# Shaping a minibinder against Skp

The target is Skp from Allisonella, a periplasmic chaperone for outer membrane proteins. Its site combines a largely hydrophobic patch of strands, nearby loops and one face of a polar helix.

Target sequence, possibly a single domain: MKQPMWKKLACMGLIVTAAIVSGCGSGEKVAVVNYQTIAMKSPKVKAIEAQIETKNNEIASRLEAAQKQGLSQDELQSKFAEAQQEQAIFMQSKQNQVESMVSAQCQKIAKDKGYTIVLRNGMVPYGATDITDEVIAGLNQGSSSSETK

Starting minibinder, 88 residues: EVTIDDITYVYDENGNLLFKKIKISYPPKKPPKSEEDRLEAIKEIAKELLKKYGINPYLVDEASYDEKTGKMYLDVIVLDFNINAYPQ

In silico complex, binder last:
């Protein structure tokens, strides 16, 4: 009774060989990329996102100074509206920059390896090929955490 | 049938085109209830995008299913494609 457990391990090994069809599913080659992992591991993406934080701090400092100037309530409301617009425009510009950079790497990898489409994480949980580390390496050439050992 | 519902052109601060965002819709035969159903629908969308519009595989930004319309909606980021091959 106690001997069959060792043979169960051998059977599991045989099942894994069927997974070789990951690139040969029903007429598709699908990759996934995890944006949050890129944001955590890519120094270039981190630097862009840090620019948003720096801008937010600059805007907050200007609003604080304006509140001390004795401006009318209408003038303060106008300054808050301008600050919100400035923040939104800057954040959108930086997010667009990141999307452009990531999409360029996804396109390169998809073209090189024949992926039909690249999906952002959180859309469909499945066993498609994860190319996140390859994207990070392409973004950061020589600066990735995998290179610093 | 894949339909392009909207094309948004995204530029940098200097007016250079960065990418295009395409909103597409696709009416699956049935609501996608499993991971296999969703993957199959996405594969078909990708095939039709390439065949019908010459769009290469790019980053899909969002995918959702709307029960009221019976359609999947995807935002696709495209760095290059031939939009002039189709009526605008």

All structures and effects on binding described here are predicted by computation, not measured. Each trial edits the current lead, the best binder so far, and is judged against it.

## The binder's helix

What happens with E35P, which replaces a glutamate resting against the target's P125?

The edit is predicted to stabilize the complex and enters the current lead. Proline keeps that contact, and binder L39 gains one with target G127. The rigid ring may help position this end of the helix.

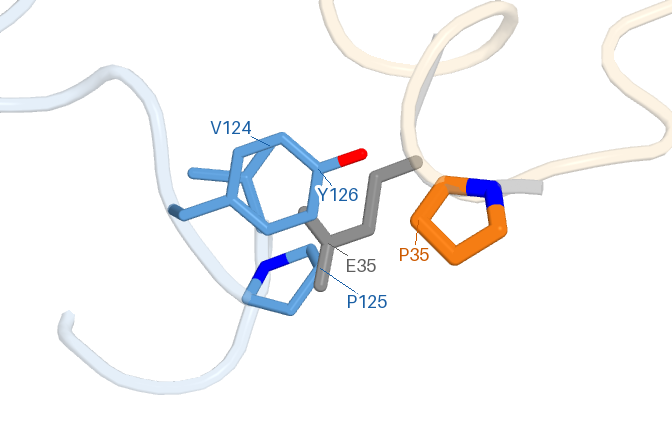
E35P near target V124, P125 and Y126, with the old side chain gray, the new one orange and target residues blue. The close-ups each come from a single predicted structure, whose polar contacts are dashed; the text counts only contacts that most of the models share.

Binder I42 touches target I117 and L119, so how does I42V fare?

It is predicted to destabilize the complex, and isoleucine stays. Valine reaches I117 but not L119, suggesting that the missing carbon helps fill this hydrophobic patch.

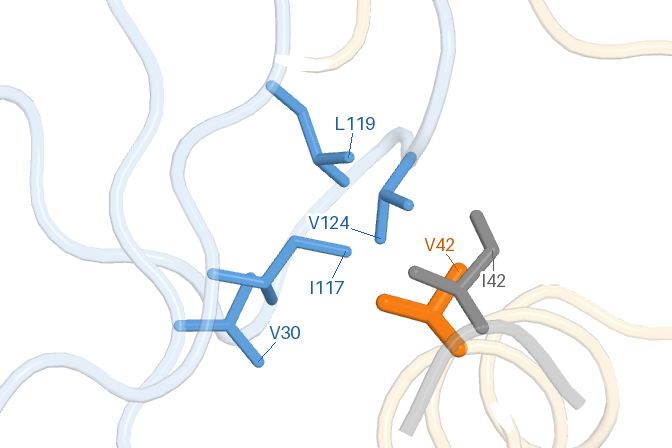
I42V beside target V30, I117, L119 and V124.

What does L39V do, given that the leucine lies against target V30, V124 and G127?

The prediction is a less stable complex, so the edit is dropped. Valine touches only target P125, which binder P35 loses. The shorter, branched side chain probably cannot span the same surface.

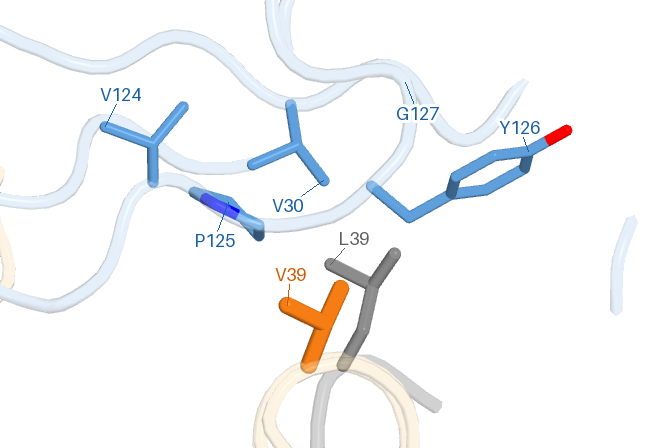
L39V with target V30 and the loop from V124 to G127.

## Around the target's strand

How do D6E and P57T act together, when D6 has no lasting target contact and P57 sits against target A110 and I117?

The pair is predicted to stabilize the complex, and both edits are kept. E6 still has no steady partner, while T57 hydrogen-bonds to the backbone of target T116 and pairs its own backbone with target V118. Proline lacks threonine's hydroxyl and backbone NH, which offers a plausible explanation, though this trial cannot separate the edits.

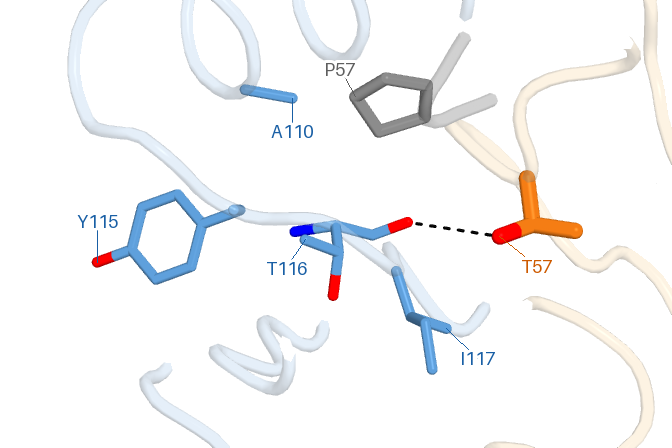
P57T beside target A110, Y115, T116 and I117.

Binder K43 now reaches from the helix to target E28 and I117, so what follows from K43V?

Destabilization is predicted, and lysine remains. Valine only grazes I117, and binder T57 loses its hydrogen bonds as binder Y58 pairs with target T116. Lysine's length and its charge near E28 may both matter.

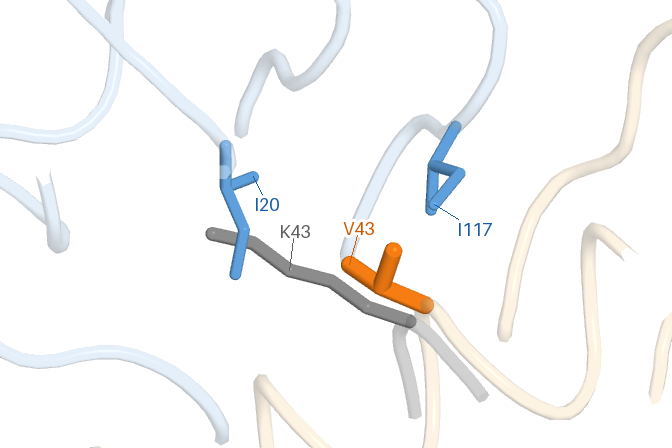
K43V near target I20 and I117, with the old binder overlaid on the new pose.

What is the effect of L59F, at a strand position that touches target S103?

This edit is predicted to destabilize the complex and is set aside. Phenylalanine meets target V33, C106, V118 and R120, so lost contact is an unlikely cause. The ring may crowd the space between the target's helix and strands.

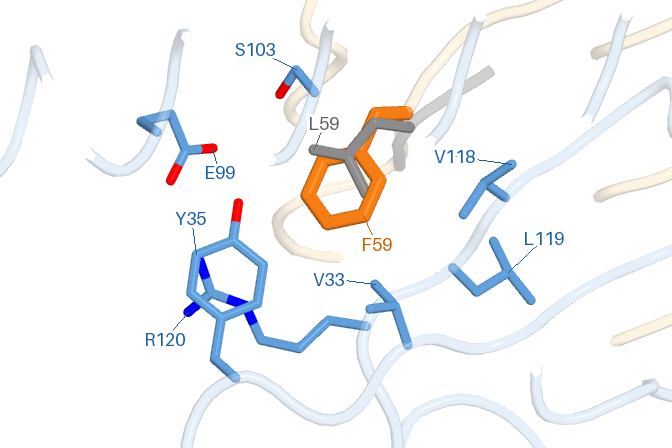
L59F among target V33, S103, V118 and R120.

How does the complex respond to T57V, where threonine hydrogen-bonds to target T116 and V118?

It is predicted to lose stability, so threonine stays. Valine only brushes target A110, Y115 and T116, and the backbone bond to V118 passes to binder Y58. Since the two side chains are similar in shape, the hydroxyl probably matters in this pose.

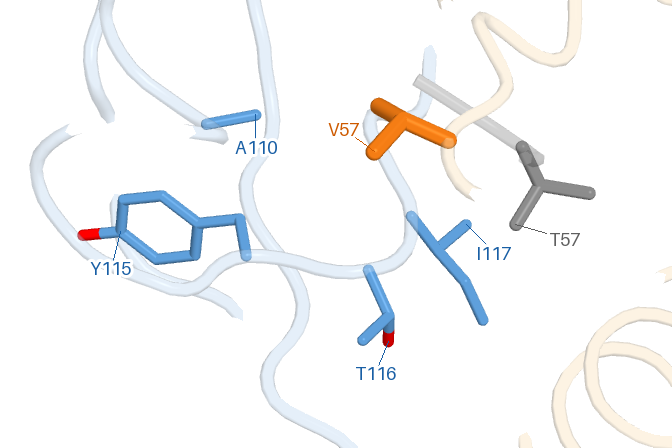
T57V beside target A110, Y115, T116 and I117.

## A loop beside the target's helix

What comes of E13Y, which replaces a glutamate hydrogen-bonded to target S93?

Predicted stability is about the same, and the current lead stands. Tyrosine makes only glancing contact with S93, suggesting that the hydrogen bond contributes little.

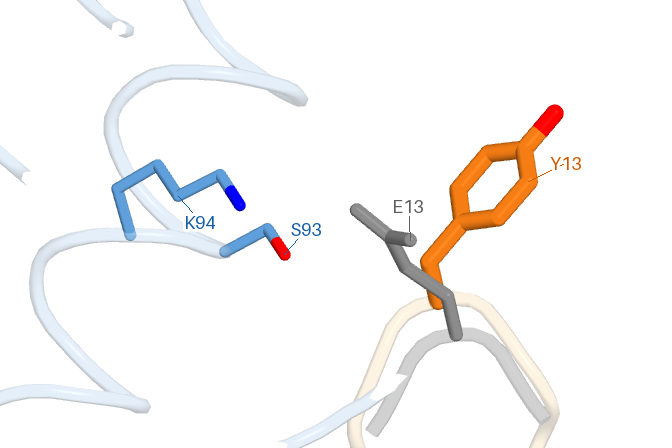
E13Y near target S93 and K94.

## The binder's helix and neighboring strand

With binder L39 on target V30, V124 and G127, and binder K43 on target E28 and I117, how do L39I and K43N fare together?

They are predicted to destabilize the complex, and neither is kept. The binder shifts, I39 has no steady contact, N43 scarcely reaches E28, and binder T57 loses its hydrogen bonds. Reduced reach at either position could be responsible.

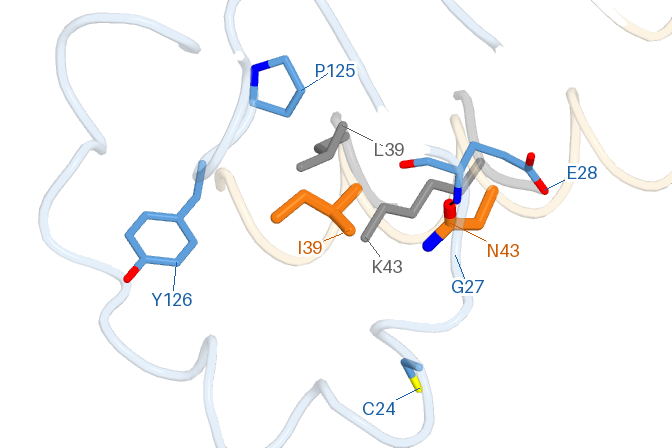
L39I and K43N near target E28, P125 and Y126, with the old binder overlaid on the new pose.

What happens when K43F replaces that same lysine on target E28 and I117?

A large destabilization is predicted, and the edit is rejected. Phenylalanine lies against target V30 and I117 but leaves E28, while binder P35 and L39 lose target P125 and V124, respectively. An uncharged ring may seat the helix poorly, although the contacts do not fully explain the size of the effect.

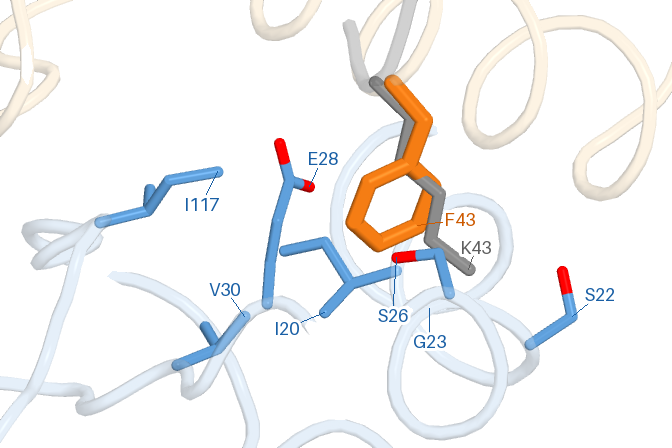
K43F near target E28, V30 and I117, with the old binder overlaid on the new pose.

Binder Y58 leans on Q107, A110 and K111 of the target's helix, so what does Y58F do?

It is predicted to stabilize the complex and joins the current lead. In a shifted pose, F58 touches target I117 and forms backbone hydrogen bonds with target T116 and V118. Binder L59 gains contact with V118, while binder T57 trades its hydrogen bond to T116 for packing. Removing the tyrosine hydroxyl may let the strand settle along the target's hydrophobic strand.

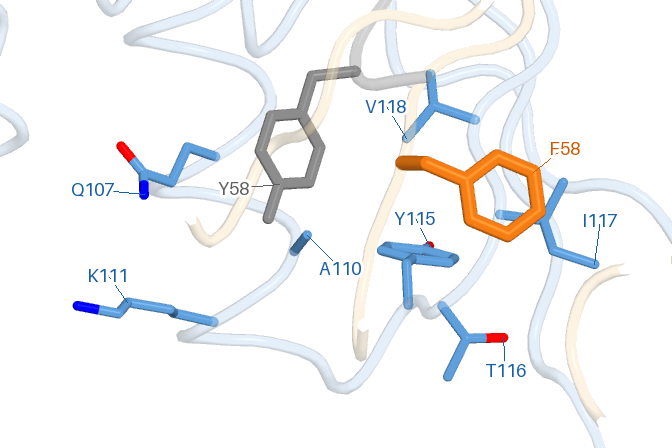
Y58F with target Q107, A110, K111 and T116 to V118.

## The binder's N-terminal strands

What results from Y9L, where tyrosine has no persistent target contact?

The edit is predicted to leave stability essentially unchanged and is not adopted. Leucine finds no steady partner either, consistent with a position outside the interface.

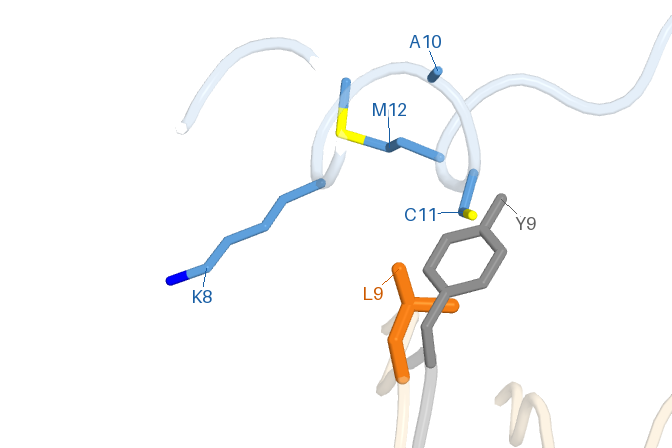
Y9L with target K8, A10, C11 and M12.

How does F19K fare, replacing a ring that covers target N96, E99 and S100?

Lysine is predicted to destabilize the complex, so F19 stays. It forms a salt bridge with E99, but the pose moves and binder V10 and L18 both lose N96. Broad packing appears to be worth more here than a charge pair, even on a polar helix.

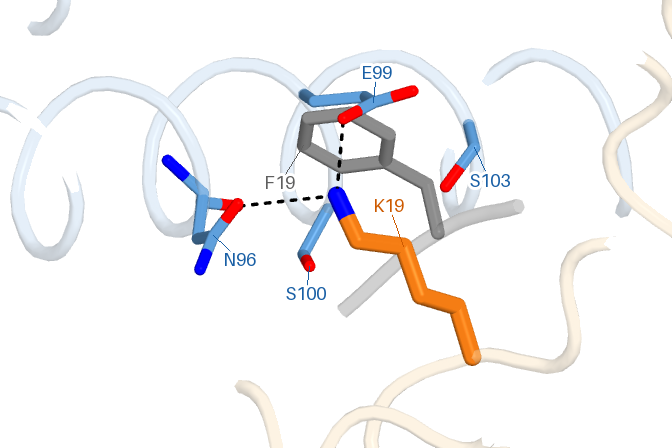
F19K against target N96, E99, S100 and S103.

## The hydrophobic patch and its rim

What does L50R do at a helix position with no regular target partner?

No appreciable change in stability is predicted, and leucine is retained. Arginine forms a salt bridge with target E28, but binder K47 loses its contact with that residue, so the gain and loss may cancel.

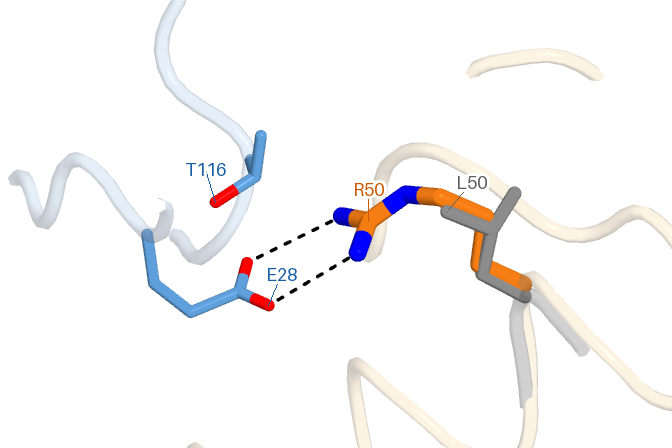
L50R near target E28 and T116, with the old binder overlaid on the new pose.

What follows from L39F with N82L, when L39 now touches target V30 and P125 and N82 has no steady contact?

The combination is predicted to destabilize the complex and is discarded. F39 meets target V30, L119 and Y126 but loses P125, while L82 stays unengaged. The ring may fit less well, though an effect of the loop edit cannot be excluded.

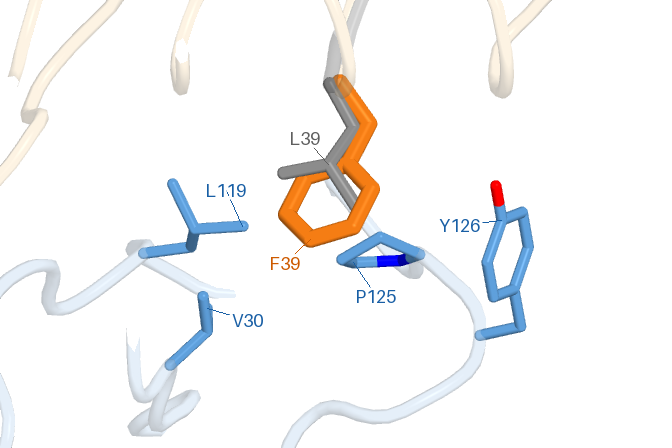
L39F among target V30, L119, P125 and Y126, with the old binder overlaid on the new pose.

Binder V60 pairs its backbone with target V118 and R120 and touches target L119, so how does V60W fare alongside N82I at the unengaged loop position?

Together they are predicted to destabilize the complex greatly, and neither is retained. W60 keeps the backbone bonds but loses L119, and I82 gains no partner. The pose shifts, taking binder A46, K47 and T57 off their target contacts. Tryptophan's bulk is a plausible cause, but it is not tested alone.

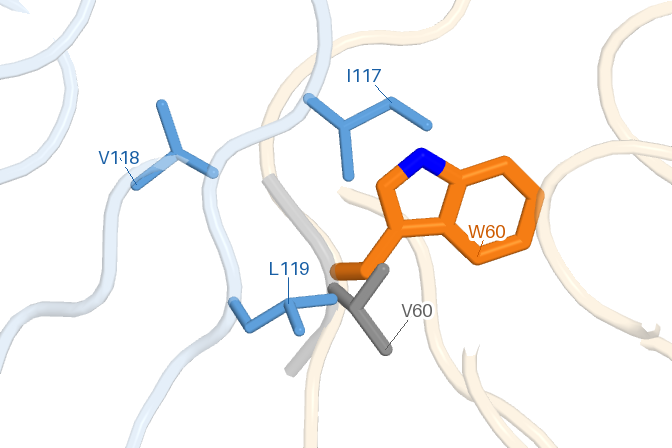
V60W beside target I117, V118 and L119.

What do A46I and T57A do, where the old residues rest on target I117 and T116, respectively?

The complex is predicted to be far less stable, so the current lead is unchanged. Both positions keep their partners, but the binder moves and its F58 loses I117, even as its K47 gains a salt bridge with target E28. The larger I46 might displace F58, or the loss of threonine might contribute.

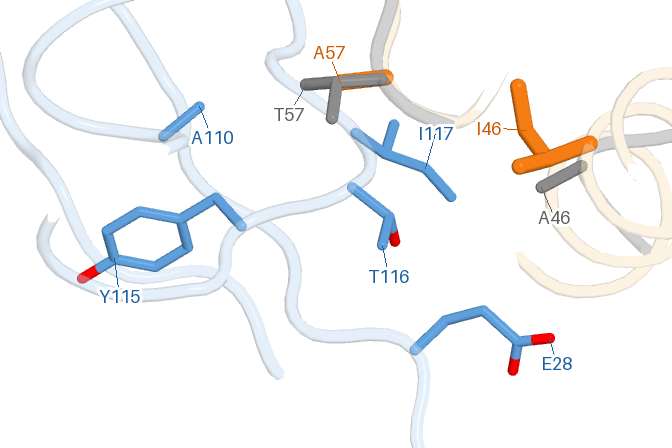
A46I and T57A near target E28, T116 and I117.

## The complex as a whole

The best design comes from the Y58F trial and carries D6E, E35P, P57T and Y58F. It is predicted to form a far more stable complex than the starting binder, with a confidently modelled interface.

Its sequence: EVTIDEITYVYDENGNLLFKKIKISYPPKKPPKSPEDRLEAIKEIAKELLKKYGINTFLVDEASYDEKTGKMYLDVIVLDFNINAYPQ

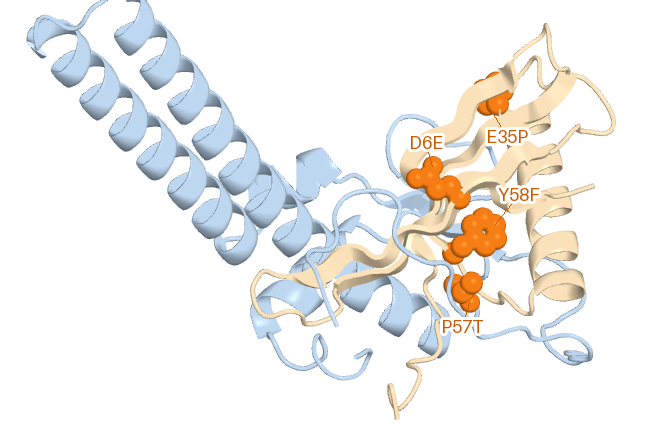
The whole final complex, with the target pale blue, the binder pale orange and side chains that differ from the start as orange spheres.

## What this target wants from a binder

The predictions favor a binder strand paired with the backbone of target T116, V118 and R120 through binder positions 58 and 60. They prefer phenylalanine to tyrosine at 58, followed by modest aliphatic side chains, L59 and V60. Binder D61, never edited, adds a salt bridge to target R120. Threonine is the favored residue among those tried at binder position 57.

On the binder's helix, the predictions favor proline at 35, leucine at 39 against target V30 and P125, isoleucine at 42 against target I117, and a long, positive lysine at 43 near target E28. A small residue at binder position 46 also seems suitable, though that evidence comes from paired edits. Against the target's helix, the ring of binder F19 is preferred to lysine, with the unedited V10, L18, I77 and L79 of the binder packing along the same face.

The predictions argue against shortening binder residues 39, 42 or 43, placing phenylalanine at 43 or 59 and, less certainly, adding bulk at 39, 46 or 60. Edits at binder positions 9, 13 and 50 make little difference. New contacts and salt bridges do not by themselves bring predicted stability, particularly when existing packing is lost.